User: An arginine sits in a loop of this target, a bacterial nucleotidyltransferase domain-containing protein, near acidic and aromatic side chains. How do edits to a nanobody play out against this surface?

The target is: MAIEEAAIENEVRRVFLDRAEALRGHRILMFGSRVSGTAGPLSDFDIGVDGAEPLDLGLFYEIEEALEQLPTLHRLDWVDLNRASRKVAESARREGRVLYEA

The starting nanobody is: QVQLVESGGGSVQAGGSLRLSCAASGRTDEIALAAWFRQAPGKERENVAVIDLLDDDTYYAESVKGRFTISRDNAKNTVYLQMNSLKPEDTAVYYCAALDRDSYRSYGIYYLQYWGQGTQVTVSS

Co-folded model of the target and the binder:
Amino acid sequence: MAIEEAAIENEVRRVFLDRAEALRGHRILMFGSRVSGTAGPLSDFDIGVDGAEPLDLGLFYEIEEALEQLPTLHRLDWVDLNRASRKVAESARREGRVLYEA
Amino acid sequence: QVQLVESGGGSVQAGGSLRLSCAASGRTDEIALAAWFRQAPGKERENVAVIDLLDDDTYYAESVKGRFTISRDNAKNTVYLQMNSLKPEDTAVYYCAALDRDSYRSYGIYYLQYWGQGTQVTVSS
Repeated sequence: MAIEEAAIENEVRRVFLDRAEALRGHRILMFGSRVSGTAGPLSDFDIGVDGAEPLDLGLFYEIEEALEQLPTLHRLDWVDLNRASRKVAESARREGRVLYEA
Repeated sequence: QVQLVESGGGSVQAGGSLRLSCAASGRTDEIALAAWFRQAPGKERENVAVIDLLDDDTYYAESVKGRFTISRDNAKNTVYLQMNSLKPEDTAVYYCAALDRDSYRSYGIYYLQYWGQGTQVTVSS
């Protein structure tokens, strides 16, 4: 993992740590090219939330805003796996790496 | 594929009410989220309200909380925006938008797949 990539991951993890109580019962996954090993330096970060229920929409969009404000040039794609396509959700659940679990 | 058609726009005095409708046709059984946006002249399009069609959870922009209500009628494949206590600053073209559950997308509100043509709302003082 590149030093810059690890720094971005840490900033992302902090967004979720700041909201640990609200995220109880959910886990945050990183998936896509950064997990499969096909990412280039400019590749997006694919970040998903998973749990028994989708997140409350207010919380989901609050987190989207927080991620948008991180000091990075990379696009951070934020997805609720209970709202994603079946193919995306199954792939992320099977192959994703846990970034944070409340 | 999904097609969205808005209706119910018009002119109203400040303090009045309007109800917008968004009728969906096509493969509507797979729509997961629906939303209303608006665009005033010379401004960027902004989100007004969102509804999750699975569980009816909702989200409202701060500027409309307590005045606007998003709802749906599954039997009619229609989403509504009830707009009460209207103000001149609510004047805009209002757009209906939606996201299909089967499409891979970031679920950021600004990446919705389907968009209507818009309906004008004018609120005079």

Reply: Every structure and binding effect here is inferred by computation, not measured. Numbering is sequential along each chain, not by an antibody scheme. Each trial edits the reference, the best design so far. The starting nanobody has no reliably predicted placement on the target.

User: What happens with Arg101 to Glu and Ile109 to Phe, in the nanobody's CDR3?

Reply: Predicted binding is weaker, so both are dropped. Neither design docks convincingly, leaving no contacts to explain the difference.

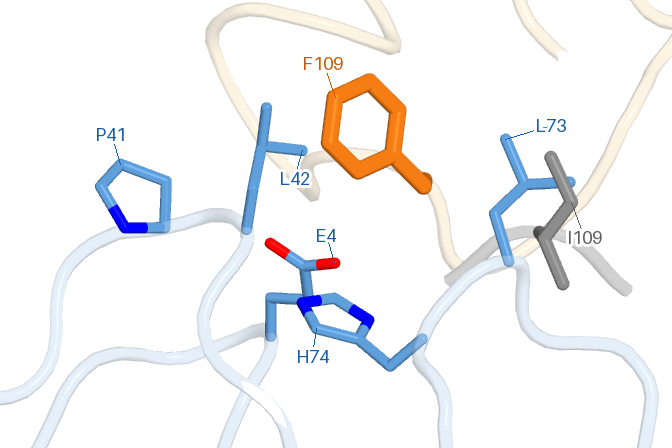
Ile109 to Phe near target Leu42, Leu73 and His74, with the old binder overlaid on the new pose (old side chain gray, new orange, target residues blue). Throughout, dashed lines are the polar contacts of just the one model drawn; a bond that most other predictions lack is treated as absent in the text.

User: And Gly108 to Ser, in the same loop?

Reply: The modelled interaction gets stronger, and this becomes the reference. A credible pose appears, with Ser108 hydrogen-bonding to Glu64 on a target helix. Serine adds a hydroxyl and restricts the backbone, either of which may help settle the loop.

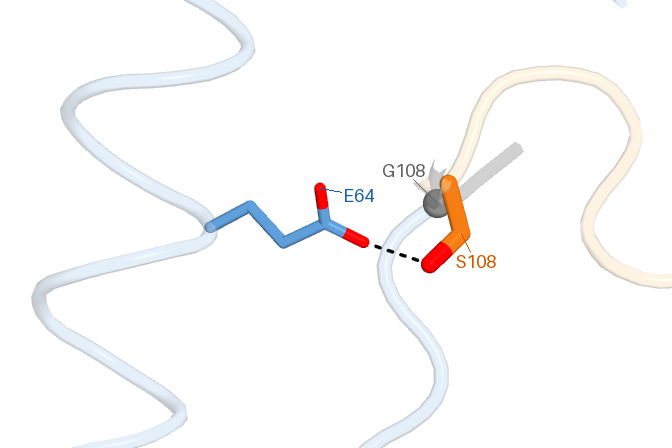
Gly108 to Ser, beside target Glu64.

User: What about its neighbors, Tyr107 to Ile and Ile109 to Leu?

Reply: This is expected to be a stronger binder, and both edits stay. Ile107 keeps tyrosine's contact with target Arg83 and backbone hydrogen bond to target Tyr61, and adds nonpolar contact with target Phe60. Leu109, like isoleucine, rests against Tyr61. Elsewhere, binder Asp55 gains a salt bridge to Arg83, while binder Tyr110 and Tyr111 each lose a contact. Neither edit can be credited alone.

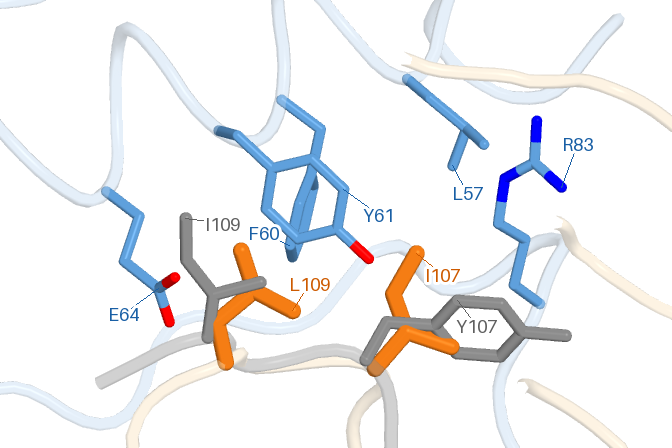
Tyr107 to Ile and Ile109 to Leu, with target Phe60, Tyr61, Glu64 and Arg83.

User: How do Ile107 to Thr and Tyr110 to Arg fare?

Reply: Predicted binding is weaker, and the reference stands. The smaller, polar threonine loses target Phe60. Arg110 trades tyrosine's contacts with target Glu64, Glu65 and Glu68 for a salt bridge to Glu68 and a hydrogen bond to the target's Leu76 backbone, but approaches the like-charged target Arg75. Binder Ser106 and Leu109 also lose a contact each.

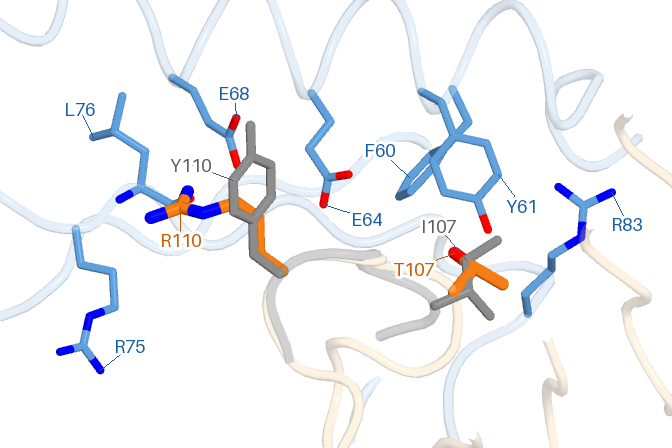
Ile107 to Thr and Tyr110 to Arg, with target Phe60, Glu68, Arg75 and Leu76.

User: What about Asp55 to Leu in CDR2, with Ser108 to Asp?

Reply: The modelled interaction gets much weaker, and both are discarded. The pose becomes unreliable. Leucine cannot keep the salt bridge to target Arg83, and aspartate puts a negative charge where serine bonded to target Glu64, plausibly repelling it.

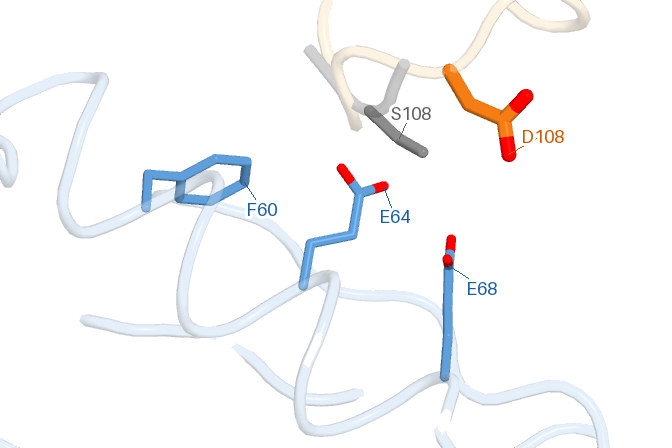
Ser108 to Asp, with target Phe60, Glu64 and Glu68.

User: And Asp52 to Trp in CDR2, with Ser108 to Asn?

Reply: This is expected to be a weaker binder, so neither stays. Asn108 still hydrogen-bonds to target Glu64 and also leans against it. Trp52 lies against target Arg83 but gives up aspartate's salt bridge, a possible source of the loss.

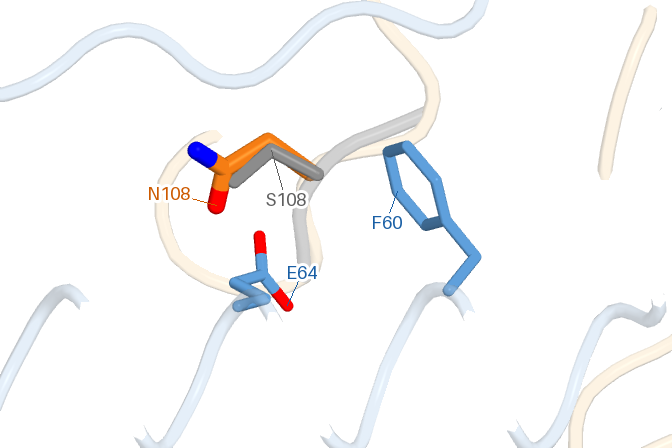
Ser108 to Asn, with target Phe60 and Glu64.

User: What do Tyr59 to Trp in CDR2 and Tyr104 to Phe in CDR3 do?

Reply: Predicted binding is far weaker, and both are dropped. No dependable pose remains. Tyr59 sits against target Leu57, Gly58 and Tyr61, where a larger ring may not fit. Tyr104 has no persistent contact in this reference, though its edit could still contribute.

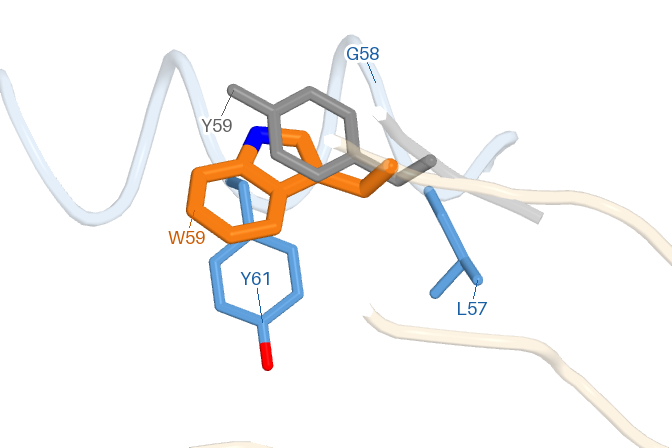
Tyr59 to Trp, with target Leu57, Gly58 and Tyr61.

User: What about Val50 to Leu and Thr58 to Arg in CDR2, plus Ser106 to Trp in CDR3?

Reply: The modelled interaction gets much weaker, so none is kept. Placement again becomes uncertain. In the reference, Val50 meets target Tyr61, Thr58 grazes target Leu57, and Ser106 lies against target Val79 while hydrogen-bonding to the target's Trp78 backbone. All three side chains grow, so crowding is plausible.

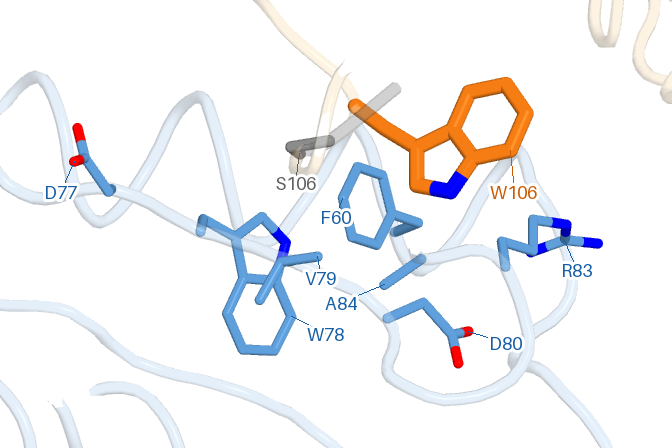
Ser106 to Trp, with target Phe60, Trp78 and Val79.

User: And Leu54 to Asn and Asp56 to Gly in CDR2, with Tyr110 to Arg?

Reply: This is expected to be a stronger binder, and it becomes the reference. Binder positions 54 and 56 make no lasting contact before or after. Arg110 again gives up tyrosine's glutamate contacts and bonds to the target's Leu76 backbone near Arg75, while binder Leu109 loses its backbone bond to target Glu64. These contacts do not explain the gain, although removing an acid and adding a base may suit this acidic target.

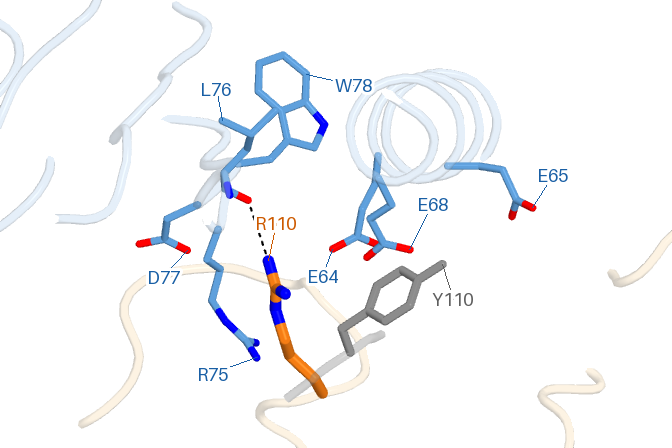
Tyr110 to Arg, with target Glu64, Glu68, Arg75 and Leu76.

User: How about Asp52 to Ser and Ile107 to Leu?

Reply: Predicted binding is weaker, and the reference holds. Ser52 loses the salt bridge to target Arg83 and only brushes it. Leu107 keeps the backbone bond to target Tyr61 but misses target Phe60, perhaps because it branches differently. Either loss could matter.

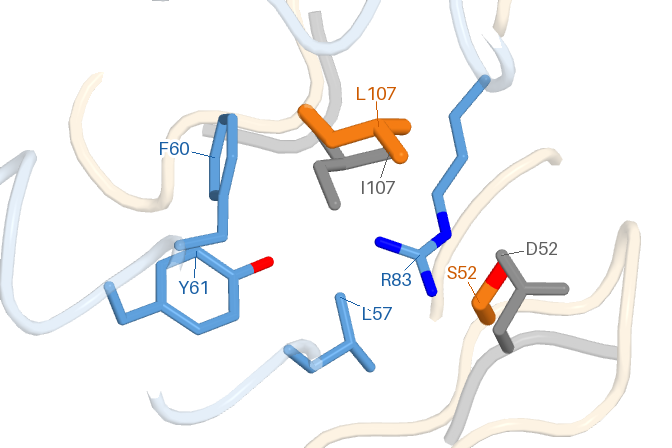
Ile107 to Leu and Asp52 to Ser, with target Leu57, Phe60, Tyr61 and Arg83.

User: What does Leu109 to Trp do?

Reply: The modelled interaction gets far weaker, so leucine stays. Tryptophan loses leucine's contact with target Tyr61 and finds no stable replacement. Binder Ile107 picks up contact with Tyr61, but binder Tyr59, Tyr104 and Arg105 each lose interactions, suggesting that the bulky ring disturbs the wider fit.

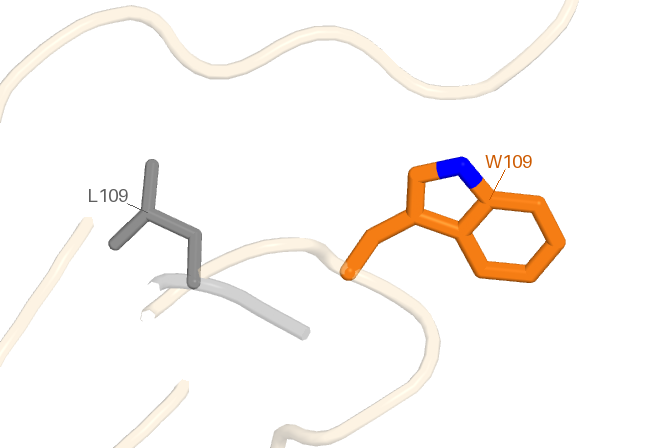
Leu109 to Trp, with the old binder overlaid on the new pose and no target residue close enough to draw.

User: And Glu30 to Ser in CDR1, with Tyr104 to Ser?

Reply: Predicted binding is stronger, and both carry forward. Position 30 has no regular contact either way. Tyr104, which in this reference lies against target Arg83 and bonds to its backbone, becomes a serine that just skims target Ser85. Binder Arg105 also loses contact with target Val88. The contacts leave the improvement unexplained.

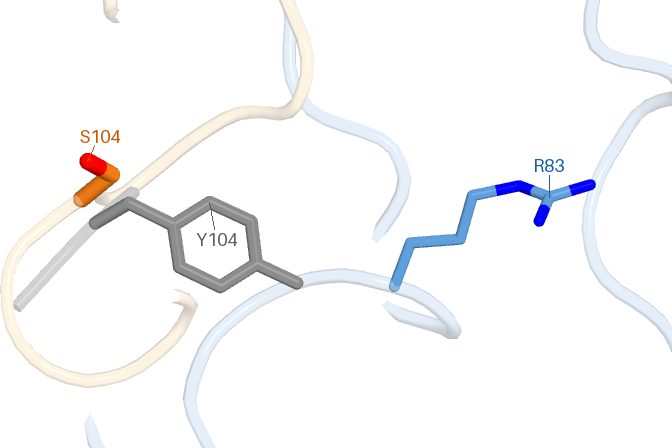
Tyr104 to Ser, near target Arg83.

User: What about Arg105 to Ser, Ile107 to Tyr and Tyr111 to Asn, all in CDR3?

Reply: This is expected to be a much weaker binder, so all are dropped. Ser105 touches target Ala84 but forfeits arginine's salt bridges to Asp46 and Asp77 on the target's strands. Asn111 loses tyrosine's hydrogen bond to Asp77. Tyr107 keeps isoleucine's contacts, which points toward the other two edits.

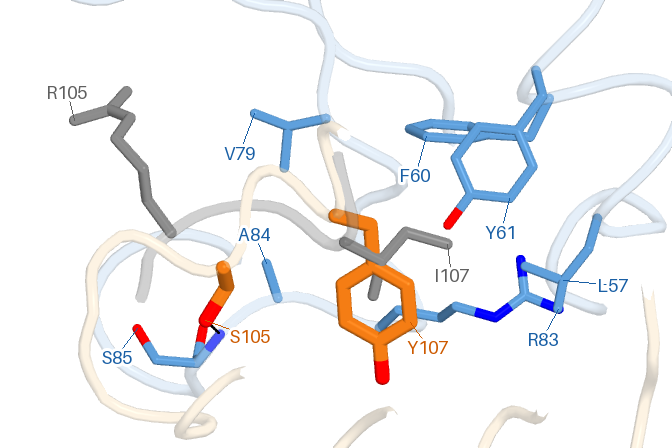
Arg105 to Ser and Ile107 to Tyr, with target Phe60, Tyr61, Arg83 and Ala84.

User: And Arg101 to Gly with Gln113 to Asn, also in CDR3?

Reply: Predicted binding is about the same, and the reference is unchanged. Arginine's contact with target Ala84 fades to a light touch, position 113 still has no stable partner, and binder Arg105 regains target Val88. Neither original side chain appears essential.

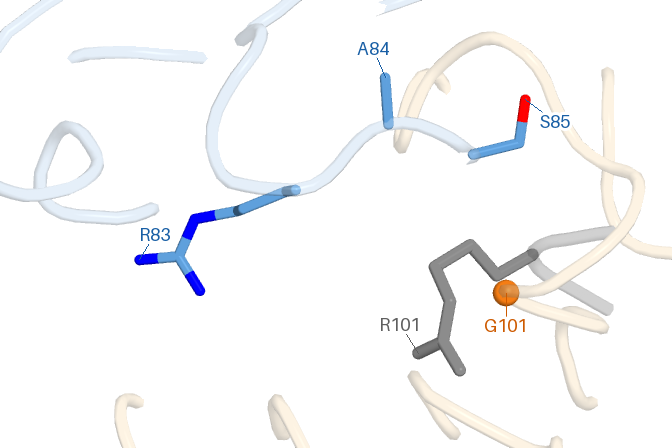
Arg101 to Gly, with target Arg83, Ala84 and Ser85.

User: What happens with Arg105 to Asp and Tyr111 to Asn?

Reply: The modelled interaction gets far weaker, and neither is kept. Asp105 reaches target Ser85 and Val88 but cannot pair with target Asp46 and Asp77. Asn111 again loses Asp77, and binder Ser106 loses target Val79. The acidic pair seems important, though positions 105 and 111 change together both times, so their shares are unknown.

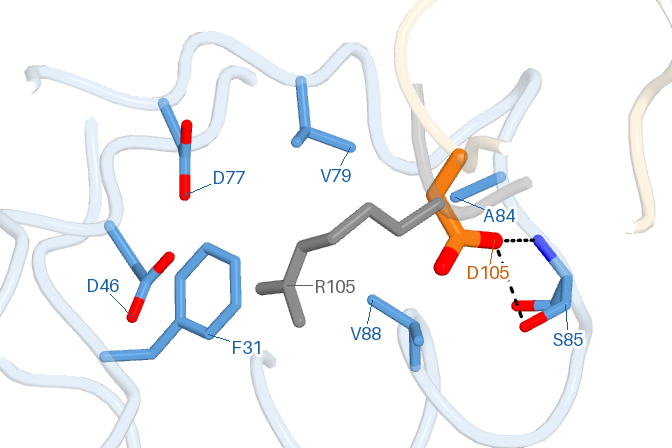
Arg105 to Asp, with target Asp46, Asp77, Ser85 and Val88.

User: What about Asp55 to Thr?

Reply: The modelled interaction is essentially unchanged, and aspartate stays. Threonine gives up the salt bridge and only grazes target Pro54 and Arg83. That bridge looks dispensable, perhaps because other binder aspartates also reach Arg83.

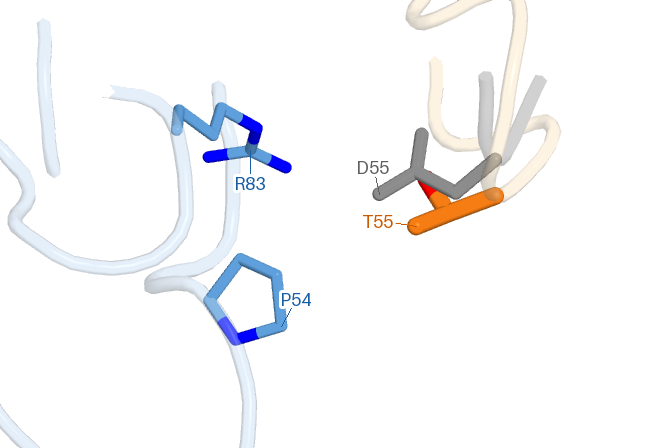
Asp55 to Thr, with target Pro54 and Arg83.

User: Which design is best overall, and what does this target want?

Reply: The best is the reference carrying Ser30, Asn54, Gly56, Ser104, Ile107, Ser108, Leu109 and Arg110. It has a confidently modelled interface and is expected to be a far stronger binder than the start.

Its sequence is: QVQLVESGGGSVQAGGSLRLSCAASGRTDSIALAAWFRQAPGKERENVAVIDLNDGDTYYAESVKGRFTISRDNAKNTVYLQMNSLKPEDTAVYYCAALDRDSSRSISLRYLQYWGQGTQVTVSS

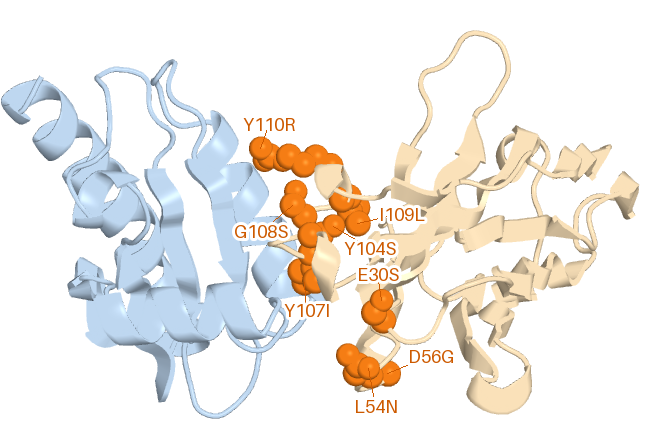
The final complex, with the target pale blue, the binder pale orange and side chains that differ from the start as orange spheres.

The predictions favor a CDR3 that answers the target's acids with positive charges and hydrogen-bond donors. Binder Arg105 pairs with Asp46 and Asp77, Tyr111 bonds to Asp77, and Ser108 bonds to Glu64. In the final model, binder Arg110 bridges Glu64 and Glu68 despite the nearby target Arg75. Target Arg83 draws acidic partners from CDR2, namely Asp52, Asp57 and the replaceable Asp55.

Nonpolar contacts appear to need a close fit: binder Ile107 against target Phe60, and binder Val50, Tyr59 and Leu109 around target Tyr61. The small binder Ser106 reaches the target's Trp78 backbone.

The predictions most directly disfavor tryptophan at binder position 109. From combined edits, and so less certainly, they also argue against tryptophan at 59 or 106, acids at 105 or 108, and giving up Asp52 or the pair of Arg105 and Tyr111.